User: The target is a DUF861 domain-containing protein from an unclassified Mycolicibacterium: MKGSAMNVAAGQFRLEDAVLEPFELGPDALISGDPKLEIVALHRTADGTVLAGLFRSTPGEYYVSTPGDEVTLVRKGRLIITADDGSVVDVRSGDVYTLAKGVRYTFKVVEDLEDYFVSSNIDGPAS
The starting design is an 87-residue minibinder: MYSSSEEYIEKIKERVERYKKYVKEILELIGKDLEEVRKQGEELLINFDWLEYFLDRHPDPSAARYIWAMLRELEEMLKQLEKNAKQ

Modelled complex:
């Protein structure tokens, strides 16, 4: 169990050393393809309002929503994000994108993707 | 059986309930003598309760990245609890 006492030391993560675990989309989230998805949480605040993690996906198309306001760095690959209003962004290695809390987007992974994401302003039990 | 968003989320909730039951069984087996292991188990139960709260608020498979990020973290904590309880 990671320690629960307040630790004032700065945290450190070497993203190249992260070990991600596979997960499956639900049937209603998958639009097309056979993407292989992996995830790891790197840091979660004690009150649950912030989650930082690393995400990988092979090509495919699926819905994504975020329970908080997300800021994401694309470390590798290419991703096309479509909002319900038809607006489109096309992001690749080195780009940063944002997702609005509670909004559903369509992700189209064009090239094997690796994202570092931070979601904040997540509703917690005490809210 | 029809696959749906409701079935996907429900299966994850059932998995969380099985994990909670298992943690409680571990806590019963170790008794009161292993204070650190007991604290780890109690914290893990609190975190599983938090995940259930999250699933109730966000019962949408499109949030799968966050659901699984949290679930995988708690599964690793459960593996550590098992290991520590056997020592």
Where do they meet?

Model: The binder covers a face of the target's strands, including Ile39, Arg44, Leu51, Phe55, Tyr62 to Ser65 and Glu70. It also reaches the target's loops at Glu21 to Ala29, Pro67 and Ile122 to Pro125. The structures are computed, and every shift in binding reflects a prediction of the interface, with nothing measured. Each design is compared with the template, the best design so far.

User: What happens with the binder's Ser4 to Tyr, near its N-terminus, and Ala63 to Thr, in the loop before helix 3?

Model: This design is predicted to bind worse and is set aside. Tyr4 rests on the target's Pro27, which serine only grazes. Thr63 lies against the target's Ser65 but lacks alanine's backbone hydrogen bond to it. Either change could be responsible.

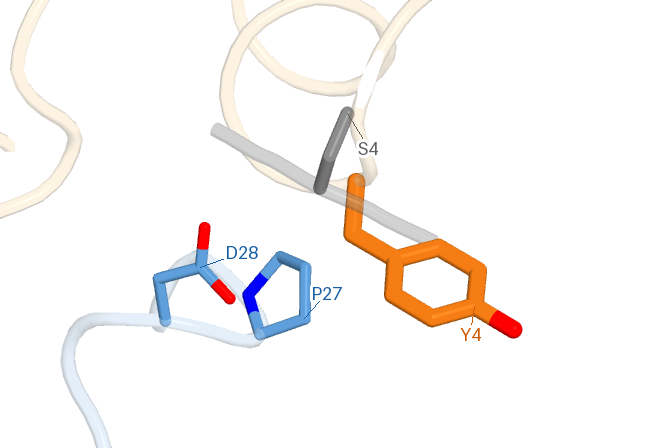
Ser4 to Tyr near the target's Pro27 and Asp28, with the old side chain gray, the new one orange and target residues blue. These views use one predicted model apiece and draw its polar contacts as dashes; the text counts only contacts that most of the models share.

User: And Ala64 to His, at the start of helix 3?

Model: The design is predicted to bind better, and it becomes the template. Alanine touches only the target's Phe23. Histidine also reaches the target's Leu25 and Tyr62 and hydrogen-bonds to the backbone of its Tyr63. A flat ring with polar nitrogens probably suits this spot, where greasy side chains lie beside an accessible backbone.

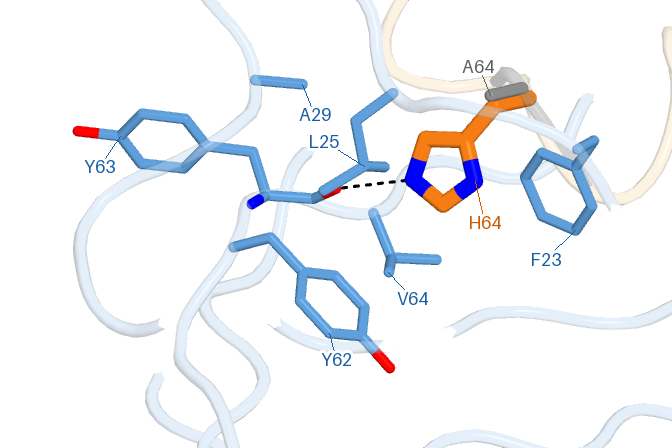
Ala64 to His among the target's Phe23, Leu25, Tyr62 and Tyr63.

User: What about Asn47 to Ser in helix 2, with Tyr66 to Ala in helix 3?

Model: Predicted binding is worse, so neither is kept. Ser47 preserves the hydrogen bond to the target's Arg44. Tyr66 spans the target's Leu51, Pro67 and Ile122, whereas alanine reaches only Pro67. That lost nonpolar cover is the likelier cause, though the pairing leaves it unproven.

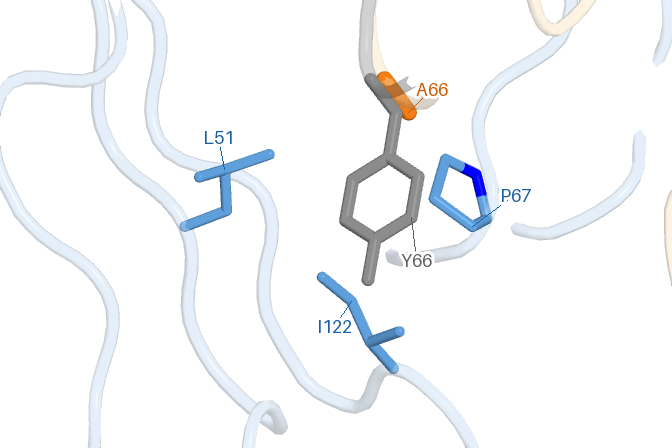
Tyr66 to Ala beside the target's Leu51, Pro67 and Ile122.

User: How do Ala63 to Arg and, in helix 3, Arg65 to Val fare?

Model: Together they are predicted to bind worse, and the template stays. Arg63 still hydrogen-bonds to the target's Ser65. The binder's Arg65 runs along the target's Ile39, Phe55 and Phe117 and forms salt bridges with Glu70 and Asp115. Valine touches the target's Phe23 and Phe55 but has neither the reach nor the charge for those bridges, which plausibly explains the loss.

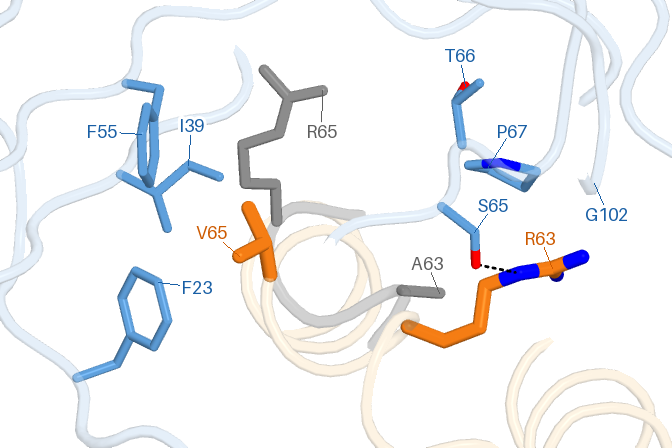
Arg65 to Val and Ala63 to Arg, with the target's Phe23, Ile39, Phe55 and Ser65.

User: What does Trp50 to His do in helix 2?

Model: It leaves predicted binding about the same and is not adopted. Tryptophan lies on the target's Gly48 and Pro125, histidine on its Gly124 and Pro125. The smaller ring seems to cover this proline adequately.

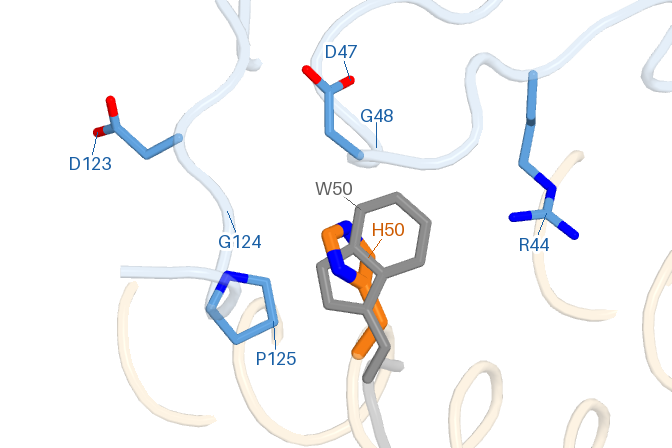
Trp50 to His near the target's Gly48, Gly124 and Pro125.

User: Suppose Ser5 goes to Phe in helix 1, and His64 to Met?

Model: That design is predicted to bind far worse and is dropped. Phe5 gives up serine's hydrogen bond to the target's Asp28 and hardly meets the target. Met64 only skims the target's Phe23, losing Leu25, Tyr62 and the bond to Tyr63's backbone. Histidine's earlier gain suggests that its removal matters, but Phe5 may contribute.

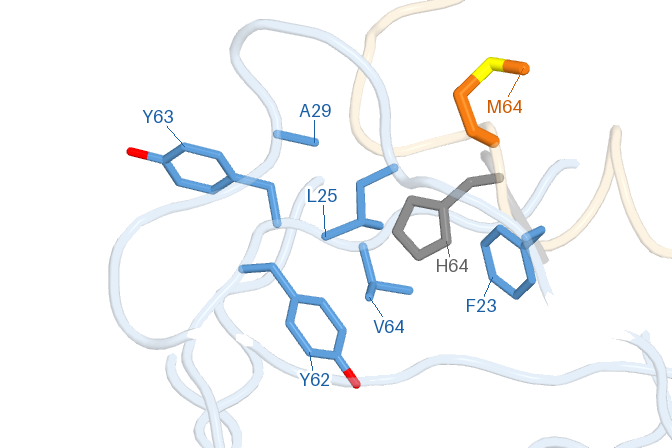
His64 to Met among the target's Phe23, Leu25, Tyr62 and Tyr63.

User: What about two loop changes, Asp60 to Asn and Ala63 to Ser?

Model: The pair is predicted to bind worse, so the template holds. Both positions lose their hydrogen bonds to the target's Ser65. The binder's His64 also leaves the target's Phe23, Tyr62 and Tyr63, bonding to the Gly26 backbone instead. These modest substitutions may therefore act by displacing a neighbor.

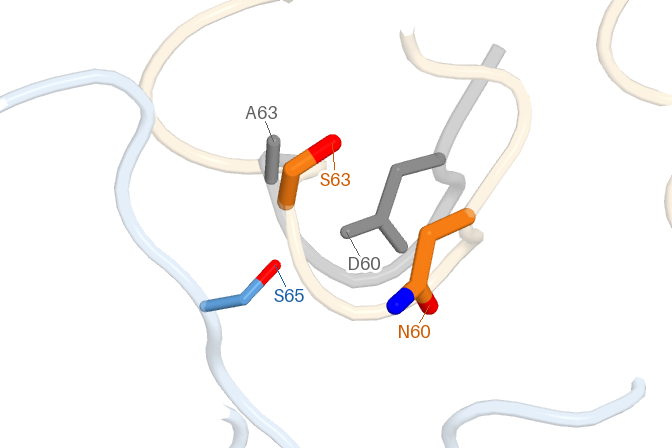
Ala63 to Ser and Asp60 to Asn beside the target's Ser65.

User: And Ser62 to Thr in that loop, with Glu73 to Asp in helix 3?

Model: This one is predicted to bind better, and both changes enter the template. Like serine, Thr62 lies against the target's Tyr63 and Val64 and hydrogen-bonds to its Ser65, including backbone to backbone. Asp73 retains glutamate's contact with the target's Ala41 and salt bridge to Arg44. The binder's Arg65 trades the target's Phe117 for Phe107. Such similar contacts do not explain the gain or show which change provides it.

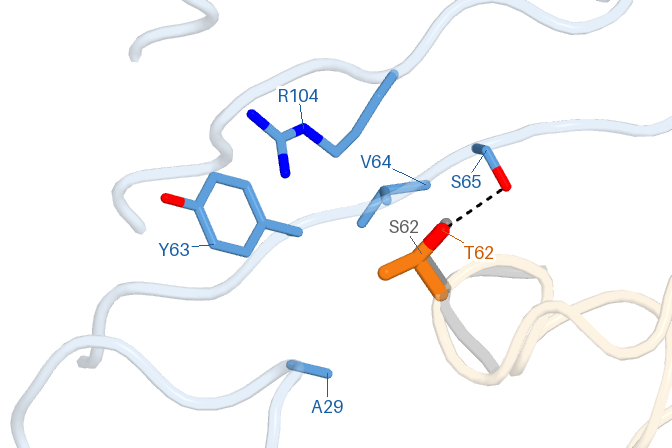
Ser62 to Thr beside the target's Tyr63, Val64 and Ser65.

User: What does Ala63 to Gly do alone?

Model: Predicted binding is essentially unchanged, and alanine stays. Glycine loses the backbone hydrogen bond to the target's Ser65, so that bond appears dispensable. This cautions against blaming it for earlier losses.

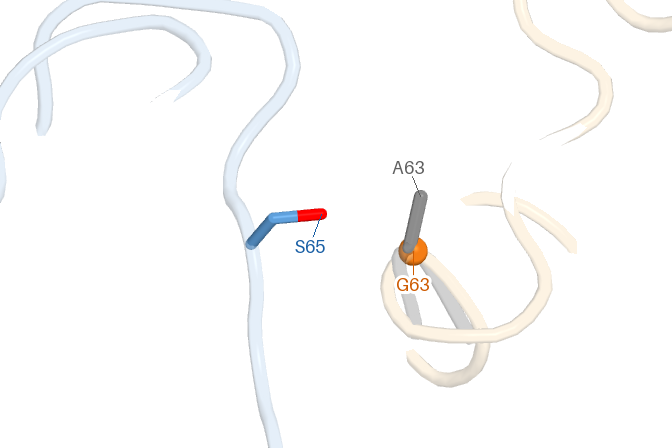
Ala63 to Gly next to the target's Ser65.

User: How about Pro61 to Gly in the loop and Met77 to Val in helix 3?

Model: The result is predicted to bind better and takes over as the template. Before and after, position 61 only brushes the target's Ala29, and position 77 its Arg44. Elsewhere, the binder's Ile46 gains contact with the target's Pro125, while the binder's Asn47 loses its bond to Arg44. Glycine may let the loop settle differently, but the contacts give no clear explanation.

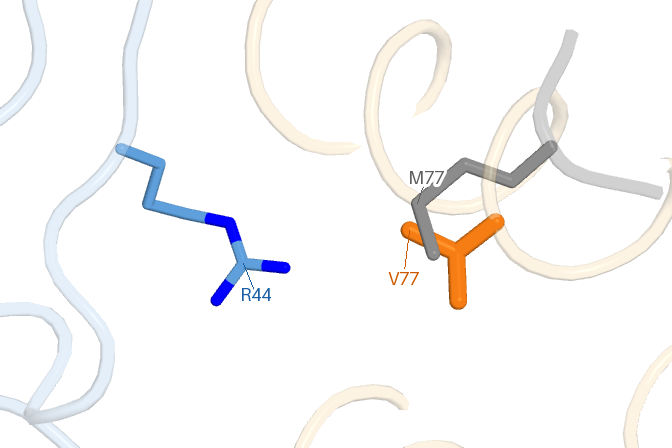
Met77 to Val near the target's Arg44.

User: What happens with Tyr66 to Leu?

Model: It is predicted to bind worse, so tyrosine remains. Leucine touches the same target residues, Leu51, Pro67 and Ile122, but a broad aromatic ring probably covers them more fully. The salt bridge from the binder's Arg72 to the target's Glu21 also disappears.

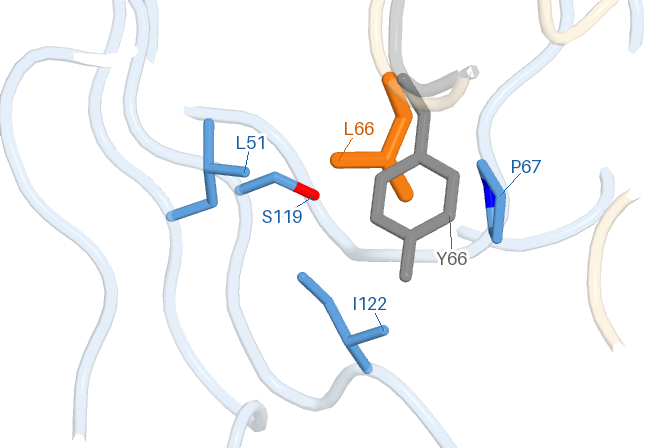
Tyr66 to Leu against the target's Leu51, Pro67 and Ile122.

User: And Ser5 to Lys with His64 to Ala?

Model: Here the design is predicted to bind worse and is not kept. Lys5 touches the target's Asp28 without serine's hydrogen bond. Ala64 retains only the target's Phe23, giving up Leu25, Tyr62 and the Tyr63 backbone. Undoing an earlier gain could account for this, though lysine's share is unknown.

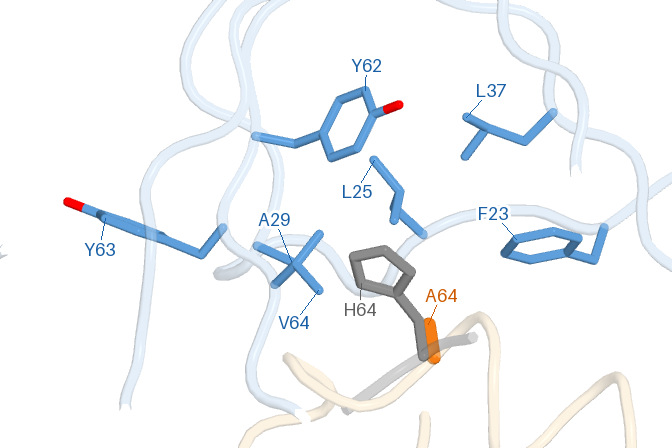
His64 to Ala, with the target's Phe23, Leu25, Tyr62 and Tyr63.

User: What about Arg72 to Lys and Asp73 to Asn, both in helix 3?

Model: They are predicted to bind worse, leaving the template in place. Lys72 keeps the salt bridge to the target's Glu21 but loses arginine's hydrogen bond to the Pro22 backbone. Neutral Asn73 still touches the target's Ala41 but cannot form the salt bridge to Arg44. Either missing polar link could matter.

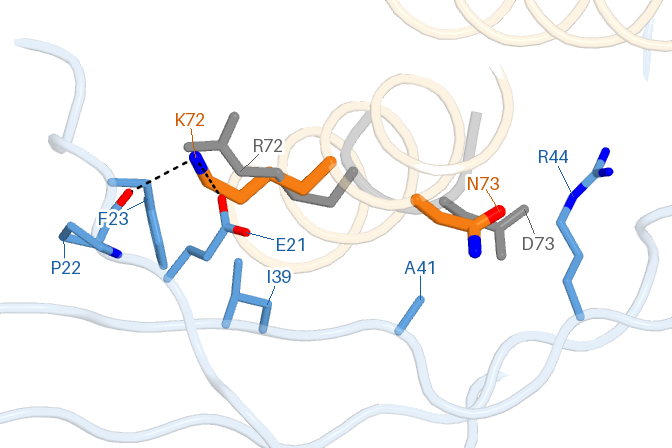
Arg72 to Lys and Asp73 to Asn near the target's Glu21, Pro22, Ala41 and Arg44.

User: What if Ser5 to Lys comes with Trp68 to Met in helix 3?

Model: That combination is predicted to bind far worse and is discarded. Lys5 swaps serine's hydrogen bond for a salt bridge to the target's Asp28, and Met68 touches the target's Phe23 as tryptophan does. However, the binder's Tyr8 loses its hold on the target's Glu24 and Leu25. Tryptophan's bulk may support the fit against this loop, but neither change is isolated.

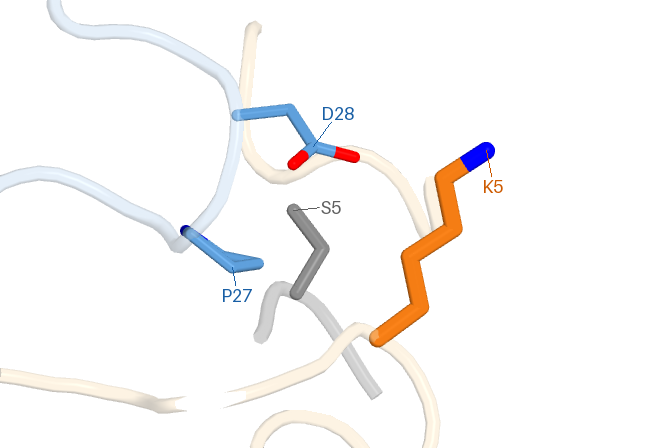
Ser5 to Lys near the target's Pro27 and Asp28.

User: How does Asp60 to Asn do with Tyr66 to Met?

Model: The prediction is for worse binding, so both are left out. Position 60 now makes only glancing contact near the target's Asp28 with either residue. Met66 keeps the target's Leu51 and Pro67 but exchanges Ile122 for Ser119. This fits a preference for tyrosine's ring, although Asn60 also appears in an earlier design predicted to bind worse.

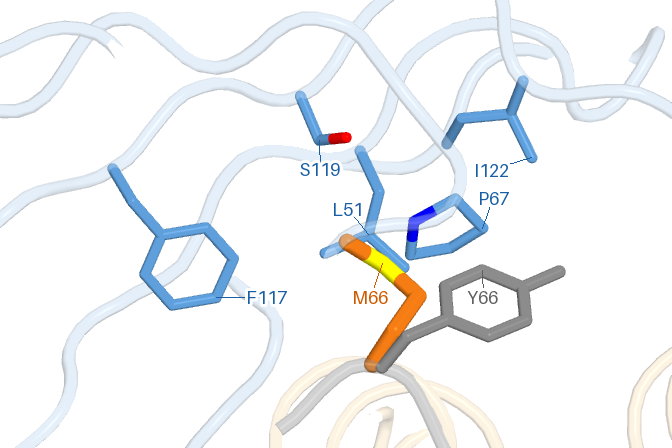
Tyr66 to Met among the target's Leu51, Pro67, Ser119 and Ile122.

User: And Ser5 to Val with Ala63 to Leu?

Model: These are predicted to bind about as well as the template, which stays. Val5 touches the target's Asp28, and Leu63 its Ser65 and Thr66, both without the old hydrogen bonds. The binder's Gly61 backbone gains a bond to the target's Asp28, and its Arg65 one to the target's Tyr97, perhaps compensating.

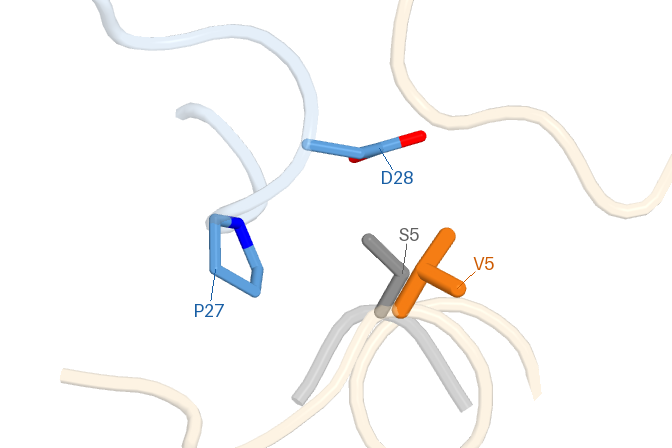
Ser5 to Val beside the target's Pro27 and Asp28.

User: Which design is best overall?

Model: The one carrying Pro61 to Gly, Ser62 to Thr, Ala64 to His, Glu73 to Asp and Met77 to Val. It is predicted to bind far better than the start, with a confidently modelled interface. Its sequence is: MYSSSEEYIEKIKERVERYKKYVKEILELIGKDLEEVRKQGEELLINFDWLEYFLDRHPDGTAHRYIWAMLRDLEEVLKQLEKNAKQ

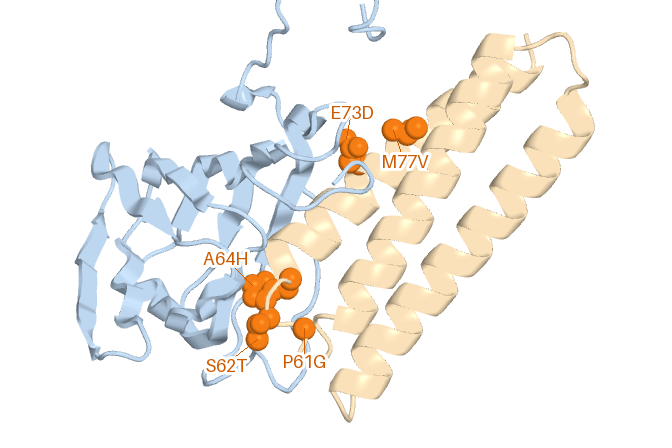
The final complex, with the target pale blue, the binder pale orange and side chains that differ from the start as orange spheres.

User: What does this target want from a binder?

Model: The predictions favor an interface built on helix 3 and the loop before it. The clearest preferences, from single changes, are histidine at binder position 64, fitting among the target's Phe23, Leu25 and Tyr62 and bonding to Tyr63's backbone, and tyrosine at 66, covering the target's Leu51, Pro67 and Ile122.

Paired changes suggest keeping the binder's Arg65, long enough to cross the target's Phe55 and pair with Glu70, and its Trp68 against the target's Phe23. They also favor arginine at binder position 72, for the target's Glu21 and Pro22, and an acid at 73, for its Arg44. The binder's Thr62 carries the backbone pairing with the target's Ser65, though its benefit, like those of Asp73, Gly61 and Val77, is seen only in combination.

Binder positions 50, 63 and 5 tolerate some substitutions. The predictions argue against replacing the rings at 64, 66 and 68 with small or flexible side chains, and against removing the charges at 60, 65 and 73.